# A nanobody against an NLP/P60 family protein

The surface this nanobody (VHH) covers is a stretch of helix and its neighbouring loops, part greasy and part charged, on an NLP/P60 family protein from unclassified Desulfosporosinus. Every structure and binding outcome here is computed rather than measured.

Target: MHILQIGSTGDDVIELQSTLSILKYKPGMTDGIYGVKTAFAVIQFQKDNGIVADGIVGPITWAYLQRLMATKTAFN

Starting nanobody: QVQLQESGGGLVQAGGSLRLSCAASGTISSNNIFGWYRQAPGKEREFVAAIFQDDITLYADSVKGRFTISRDNAKNTVYLQMNSLKPEDTAVYYCAVYILSEEDLVFPDYWGQGTQVTVSS

The predicted pose of the binder on its target:
């Protein structure tokens, strides 16, 4: 598990941005740079799911993202 | 279209304070995200602070505890209070706006002209 937040870069950020985009949260471009728009998308996701909305992707936020991705894929 | 005008920059001694303002005009809503970025000579433009429509704030680690972003929605103005200034804070500071109603944009939709902040020892 890797903590992602504003300033983070790399393939984990790309995966986050792709996941958020599929879930319709508008994280900005999938560029692997955790910027303001990625933080905005994370905050909106956290609010919608009753998670502390701090714009930081830890283990809890990741688990919710993966659960919702599995649900979306299974029923499409 | 949106126009951004920064003010409040200048020369200040280390340990001092400055307050930057950024007034937004044109077609803009109170739901926008406002940000401050800075660029020192020879370096890439870097994130400093952002404030979201619900007043959640984010800060770069290098300024956390020293800088405070705030806004006045009635005036479409965002502020950056900079305390305990250091020489490494010397840079041109840019105001930026993200328009939330726009489709999936990578960069701020609008940038200001910049205001110079110089911190002397």
């Amino acid at each position: 598990m890797h903590i992602l937040q504003i300033g983070s870069t790399g393939d984990d950020v790309i995966e986050l941005q792709s996941t958020l985009s599929i879930l319709k949260y508008k994280p900005g471009m999938t560029d692997g740079i955790y910027g303001v728009k990625t933080a905005f998308a994370v905050i909106q996701f956290q609010k919608d799911n009753g998670i502390v909305a701090d714009g930081i992707v830890g283990p809890i936020t990741w688990a919710y993202l993966q659960r919702l991705m599995a649900t979306k894929t299974a029923f499409n | 279209q949106v126009q951004l005008q920064e003010s409040g920059g200048g020369l200040v001694q280390a340990g001092g304070s400055l307050r930057l303002s950024c007034a937004a005009s044109g077609t803009i809503s109170s739901n926008n995200i406002f940000g401050w970025y800075r660029q020192a000579p020879g370096k890439e433009r870097e994130f400093v602070a952002a404030i979201f429509q619900d007043d959640i704030t984010l800060y770069a680690d290098s300024v956390k505890g020293r800088f405070t972003i705030s806004r006045d929605n009635a005036k479409n103005t965002v502020y950056l209070q900079m305390n305990s200034l250091k020489p490494e804070d010397t840079a041109v500071y840019y105001c930026a706006v993200y328009i939330l109603s726009e489709e999936d944009l990578v960069f701020p939709d609008y940038w200001g002209q910049g205001t110079q902040v110089t911190v002397s020892s």

Numbering runs sequentially along each chain. Each trial alters the template, meaning the best design so far. Substituted residues are always the binder's, and the residues they touch are the target's.

## CDR2 and CDR3 along the helix

Ala50 rests on Val36, Tyr98 on Val36 and Lys37, and Asp104 grazes Lys26. True or false: Ala50 to Trp, Tyr98 to Leu and Asp104 to Phe together change predicted binding very little? False; it deteriorates, and no reliable pose emerges. Tryptophan may crowd Val36, but the three effects cannot be separated.

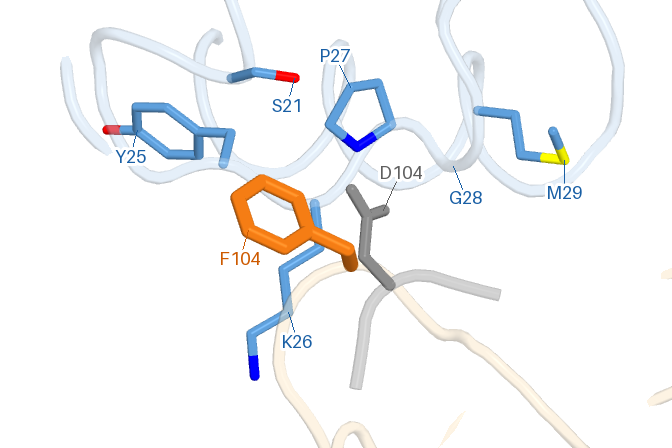
Asp104 to Phe near target Lys26, with the old side chain gray, the new one orange and target residues blue. Throughout, dashed lines are the polar contacts of just the one model drawn; the text goes by what most predictions agree on, which may be fewer bonds.

Leu58 lies against Ile6. How does Leu58 to Ile alter modelled recognition? It is about the same, and the template stays. Isoleucine still meets Ile6, presumably because it is similarly sized and greasy.

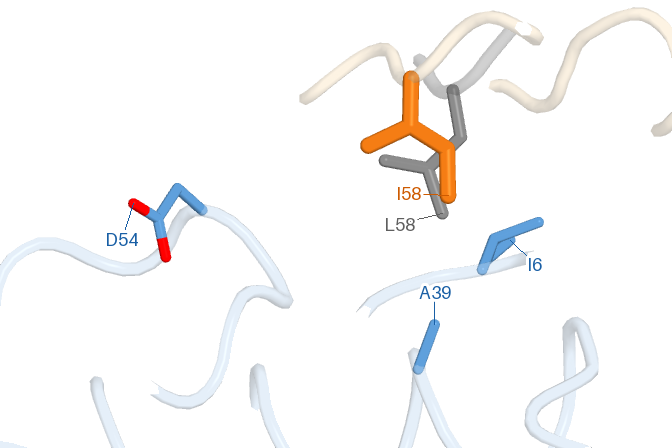
Leu58 to Ile, with target Ile6, Ala39 and Asp54.

Leu100 sits on Phe40. What verdict describes the predicted consequence of Leu100 to Thr? Decline. The model finds no convincing arrangement, suggesting that short, polar threonine covers the ring poorly.

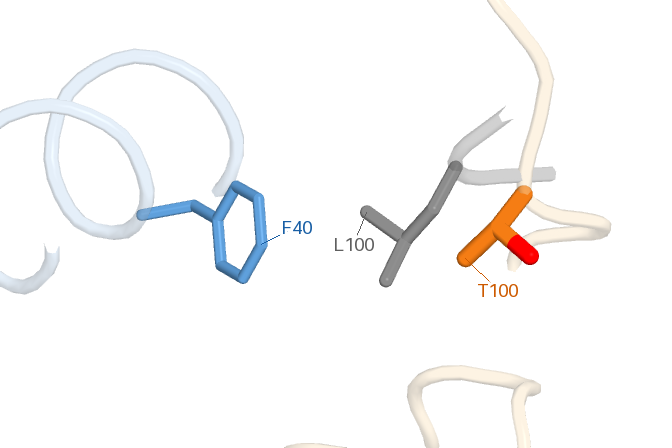
Leu100 to Thr, beside target Phe40.

Asp109 only brushes Lys37. True or false: Asp109 to Glu hardly changes computed binding? False; it improves, and this becomes the template. Glutamate is longer but also just brushes Lys37, so the contacts do not explain the gain.

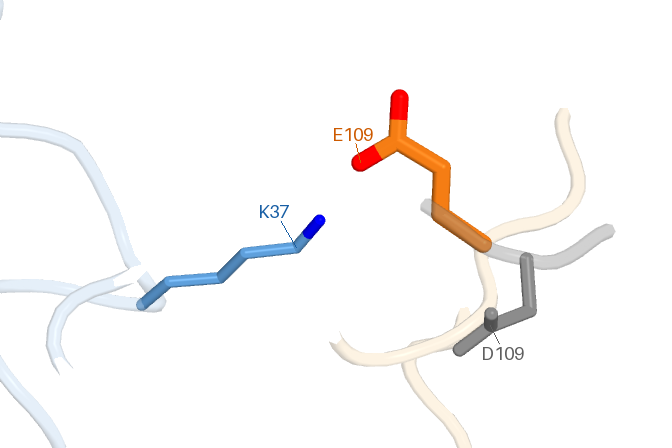
Asp109 to Glu, beside target Lys37.

## The CDR2 edge and the CDR3 loop

The binder's Asp54 forms a salt bridge with Lys47, Ile56 leans on Ile43, and Asp104 grazes Lys26. How do Asp54 to Gln, Ile56 to Phe and Asp104 to Thr alter predicted recognition? It worsens. Phe56 extends to the target's Ala53 and Asp54, and Thr104 makes a backbone hydrogen bond with Lys26. Neutral Gln54, however, scarcely reaches Lys47, and the lost charge pair may outweigh those additions.

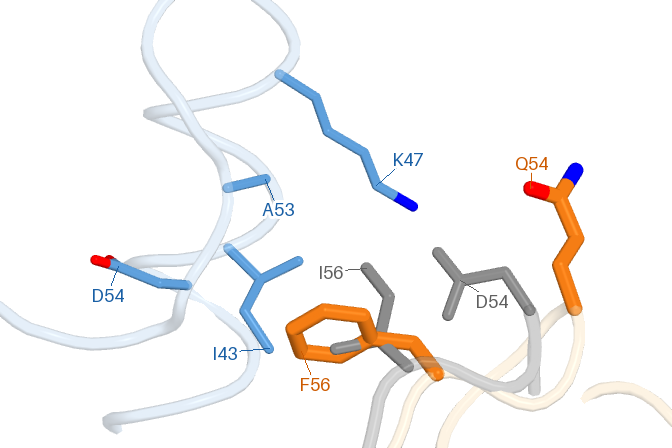
Ile56 to Phe and Asp54 to Gln, with target Ile43, Lys47, Ala53 and Asp54.

Return to Leu58, against Ile6. What is expected of Leu58 to Tyr? Decline, and a steep one. No dependable pose remains, perhaps because a bulky ring with a polar tip fits badly here.

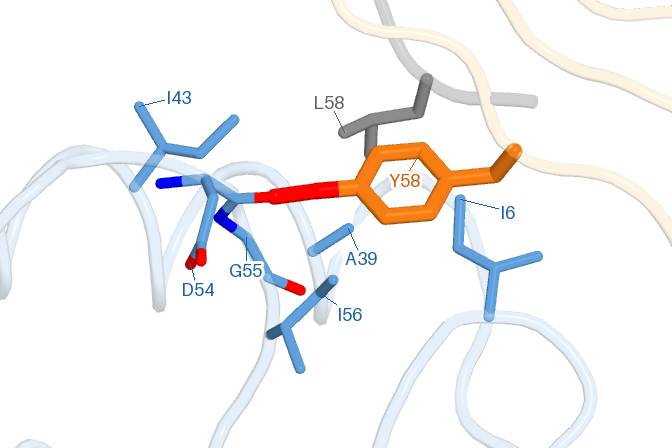
Leu58 to Tyr, among target Ile6, Ala39 and Ile43.

Asn32 has no steady partner and Asp104 skims Lys26, while Phe107 lies against Lys26, Lys37 and Phe40, with a backbone hydrogen bond to Lys37. True or false: Asn32 to Asp, Asp104 to Thr and Phe107 to Trp leave predicted binding much as it is? False; it deteriorates sharply, with no trustworthy pose. Tryptophan may be too large, though it is not tested alone.

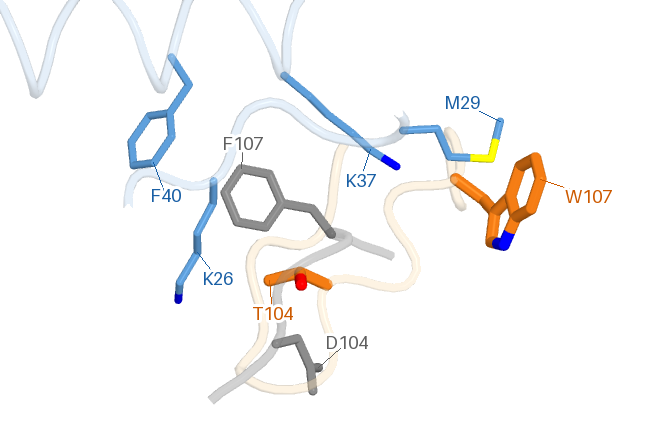
Phe107 to Trp and Asp104 to Thr, laid onto the earlier design's pose near target Lys26, Lys37 and Phe40.

Ile33 contacts Val36 and Phe40, Leu105 skims Lys26 and Gly28, and Phe107 sits as before. How do Ile33 to Val, Leu105 to Ile and Phe107 to His alter modelled recognition? It worsens greatly, and the placement becomes uncertain. Polar histidine is a plausible suspect, the other substitutions being chemically mild.

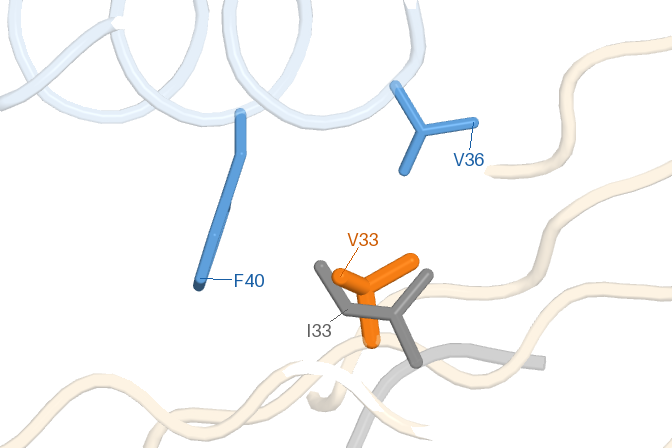
Ile33 to Val, with target Val36 and Phe40.

Leu58 meets Ile6, Leu100 meets Phe40, and Phe107 spans Lys26, Lys37 and Phe40. Which word sums up the prediction for Leu58 to Phe, Leu100 to Phe and Phe107 to Ile? Decline. Phe58 adds Ile43 and Gly55, and Phe100 keeps Phe40, but Ile107 loses Phe40 and the binder's Phe52 leaves Val36. Extra bulk at the edge apparently cannot replace central packing.

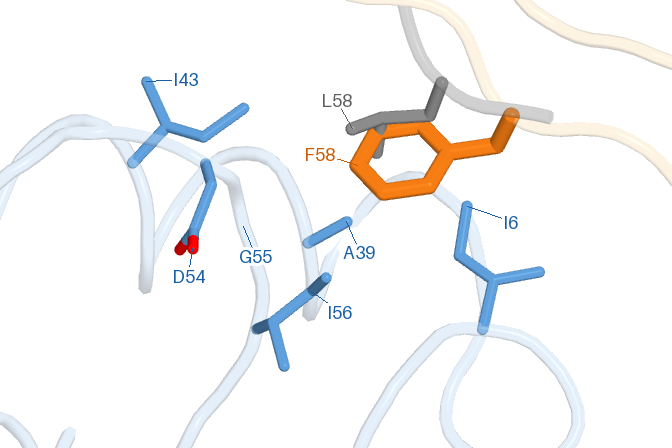
Leu58 to Phe, among target Ile6, Ile43 and Gly55.

Leu105 brushes Lys26 and Gly28, Pro108 has no regular partner, and Glu109 grazes Lys37. True or false: Leu105 to Gly, Pro108 to Tyr and Glu109 to Asp barely affect computed binding? False; it improves greatly, and all three enter the template. Asp109 now forms a salt bridge with Lys37 and Leu100 gains Lys26, although Gly105 only grazes Lys26 and Tyr108 makes no steady contact. The original Asp109 lacked this bridge, so its new neighbours probably let the loop settle differently.

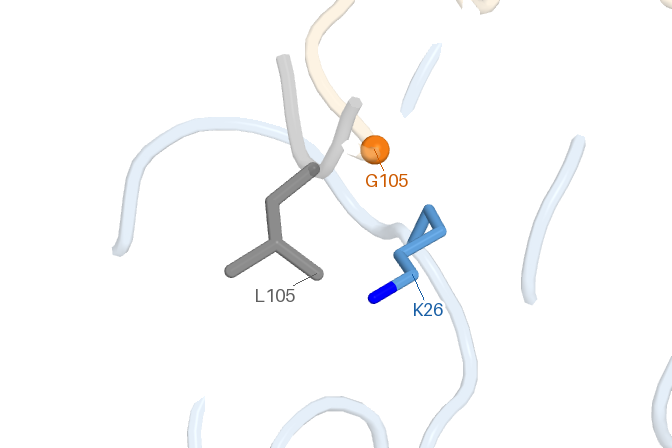
Leu105 to Gly, beside target Lys26.

## Around the target's Ile43 and Phe40

Ile56 rests on Ile43. How does Ile56 to Phe, by itself, alter predicted recognition? It worsens. The ring keeps Ile43 and adds the target's Asp54, but Leu58 loses Ile6, so the extra bulk may unseat neighbouring packing.

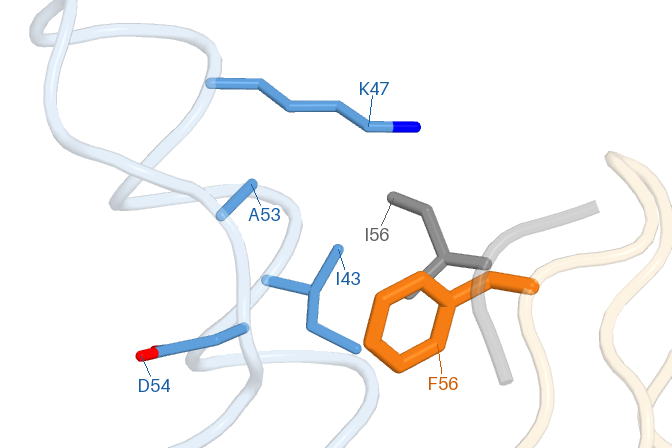
Ile56 to Phe, with target Ile43, Lys47, Ala53 and Asp54.

Ile33 covers Val36 and Phe40, Gln53 grazes Phe40 and Lys47, and Ile56 holds Ile43. What verdict fits the modelled effect of Ile33 to Val, Gln53 to Val and Ile56 to Gly? Decline, and a large one. Val33 keeps its partners and Ala50 settles on Val36, but positions 53 and 56 lose steady contact and Phe52 leaves Ala39. Weakened CDR2 packing is the likely cost.

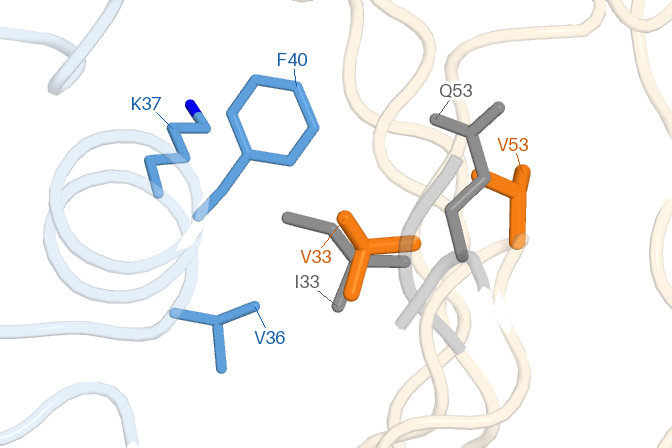
Ile33 to Val and Gln53 to Val, with target Val36, Lys37 and Phe40.

Leu100 and Phe107 both touch Lys26 and Phe40, while Phe107 also meets Lys37, the salt-bridge partner of Asp109. True or false: Leu100 to Val, Phe107 to Ile and Asp109 to Asn make little predicted difference? False; binding is expected to deteriorate markedly. Both smaller side chains keep Phe40 but lose Lys26, and neutral Asn109 cannot sustain the bridge. A backbone hydrogen bond from Ile107 to Lys37 seems too little compensation.

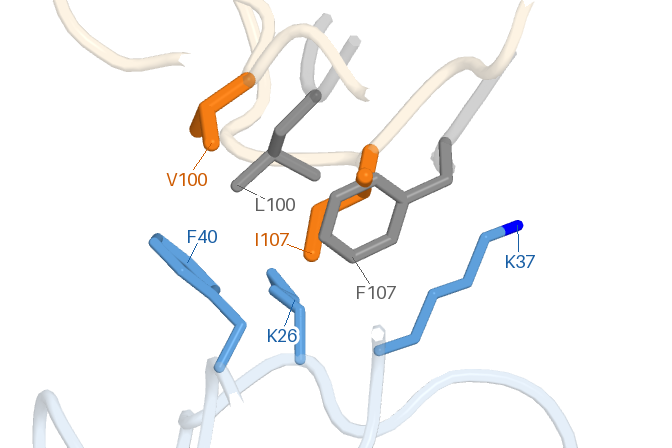
Phe107 to Ile and Leu100 to Val, with target Lys26, Lys37 and Phe40.

Ile56 lies on Ile43, Gly105 skims Lys26, and Phe107 keeps its usual partners. How do Ile56 to Phe, Gly105 to Tyr and Phe107 to Asp alter computed recognition? It worsens severely, leaving no credible pose. Phe56 is already unfavourable alone, and aspartate probably cannot replace a ring's packing, even between lysines.

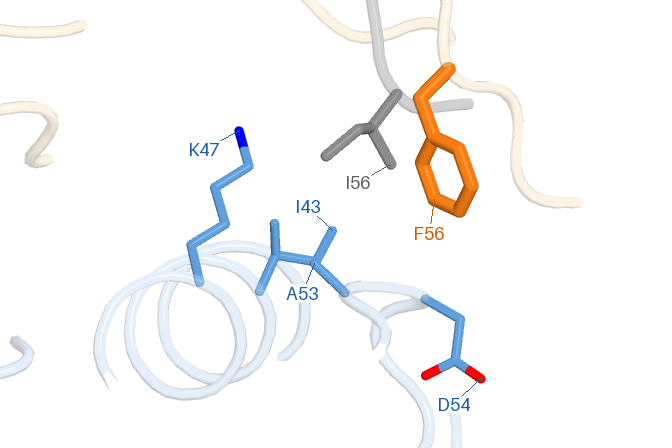
Ile56 to Phe, near target Ile43 and Lys47.

Ile33 contacts Val36 and Phe40, Ala50 now just brushes Val36, and Tyr98 lies on Val36 and Lys37. What is predicted for Ile33 to Ala, Ala50 to Gly and Tyr98 to Phe? Improvement, and the template takes all three. Phe98 keeps its partners, while Ala33 and Gly50 touch little or nothing. The binder's Gln53 now packs against Phe40 and Ile43 and hydrogen-bonds to the Phe40 backbone. Trimming may let CDR2 approach more closely, though no single substitution can take the credit.

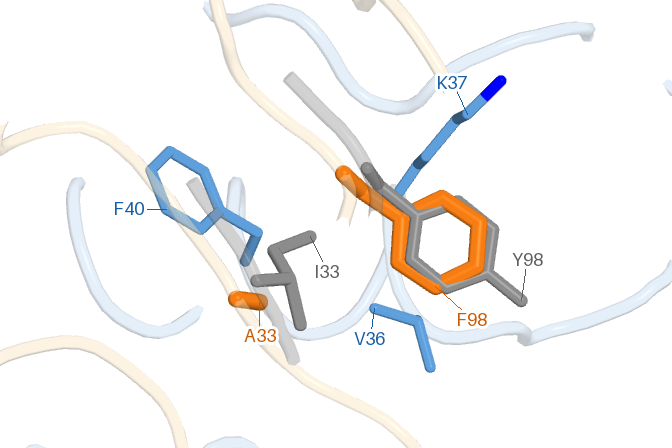
Tyr98 to Phe and Ile33 to Ala, with target Val36, Lys37 and Phe40.

Asn32 grazes Phe40, Phe98 covers Val36 and Lys37, and Phe107 spans Lys26, Lys37 and Phe40. True or false: Asn32 to Val, Phe98 to Arg and Phe107 to Tyr scarcely change modelled binding? False; it deteriorates heavily, and no pose is convincing. Arginine's positive charge beside Lys37 is one possible cause.

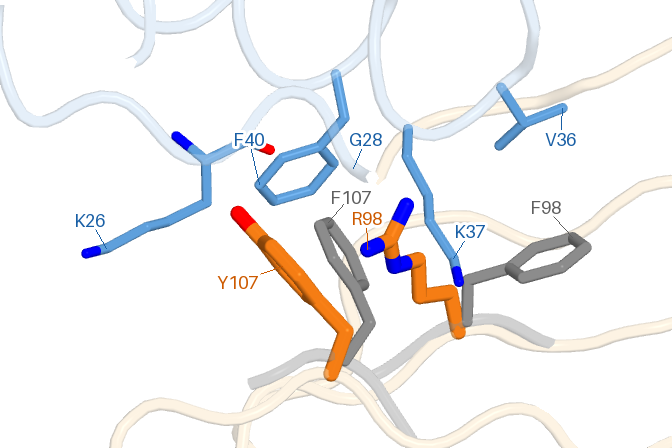
Phe98 to Arg and Phe107 to Tyr, laid onto the earlier design's pose near target Lys26, Val36, Lys37 and Phe40.

Leu100 rests on Lys26 and Phe40, Gly105 brushes Lys26, and Phe107 is as before. How do Leu100 to Gly, Gly105 to Ile and Phe107 to Tyr alter predicted recognition? It worsens greatly. Tyr107 retains the ring's contacts and hydrogen-bonds to the Lys26 backbone, and Ile105 still only brushes Lys26. Gly100 loses both partners, which is plausibly the main cost.

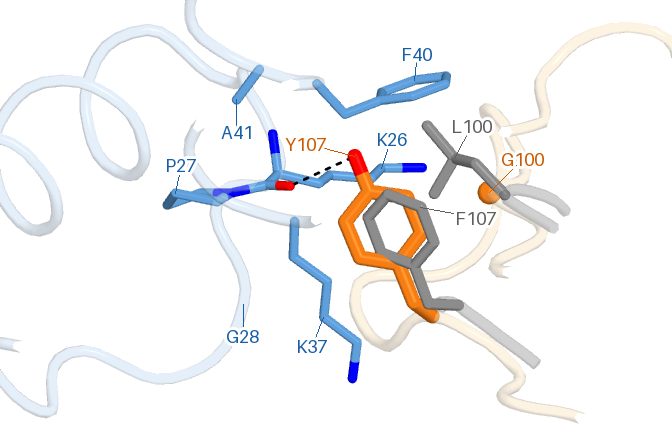
Phe107 to Tyr and Leu100 to Gly, with target Lys26, Lys37 and Phe40.

## What this surface wants

The best design carries Ala33, Gly50, Phe98, Gly105 and Tyr108, with Asp109 restored. It is predicted to bind far better than the start, in a confidently modelled pose.

Final nanobody: QVQLQESGGGLVQAGGSLRLSCAASGTISSNNAFGWYRQAPGKEREFVAGIFQDDITLYADSVKGRFTISRDNAKNTVYLQMNSLKPEDTAVYYCAVFILSEEDGVFYDYWGQGTQVTVSS

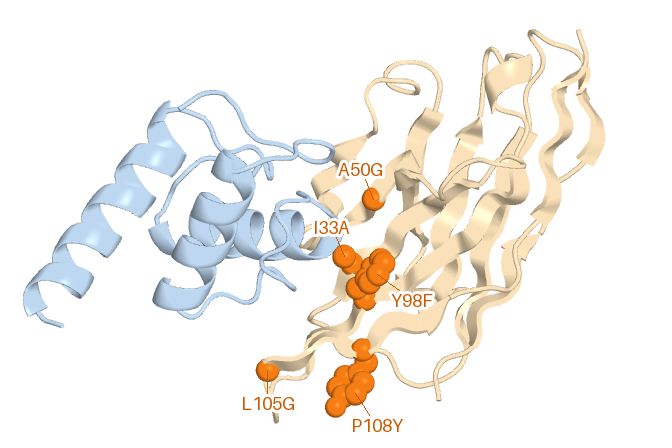
The final complex, with the target pale blue, the binder pale orange and side chains that differ from the start as orange spheres.

The predictions favor hydrophobic cover along the helix. The binder's Phe52 spans Val36, Ala39, Phe40 and Ile43, Phe98 covers Val36 and Lys37, and Leu100 and Phe107 share Phe40 and Lys26. At the edge, they favor medium aliphatic side chains, Ile56 on Ile43 and leucine or isoleucine at 58 on Ile6, which framework Phe47 also touches.

Around this core, the favored design pairs the binder's Asp54 with Lys47 and Asp109 with Lys37, while Gln53 hydrogen-bonds to Gln44 and the Phe40 backbone. Small residues at 33, 50 and 105 appear helpful, though only in combinations.

The predictions argue against rings at 56 and 58 and a short or polar residue at 100. On the weaker evidence of grouped substitutions, they also discourage replacing Phe107, placing a positive charge at 98, or neutralising either salt bridge.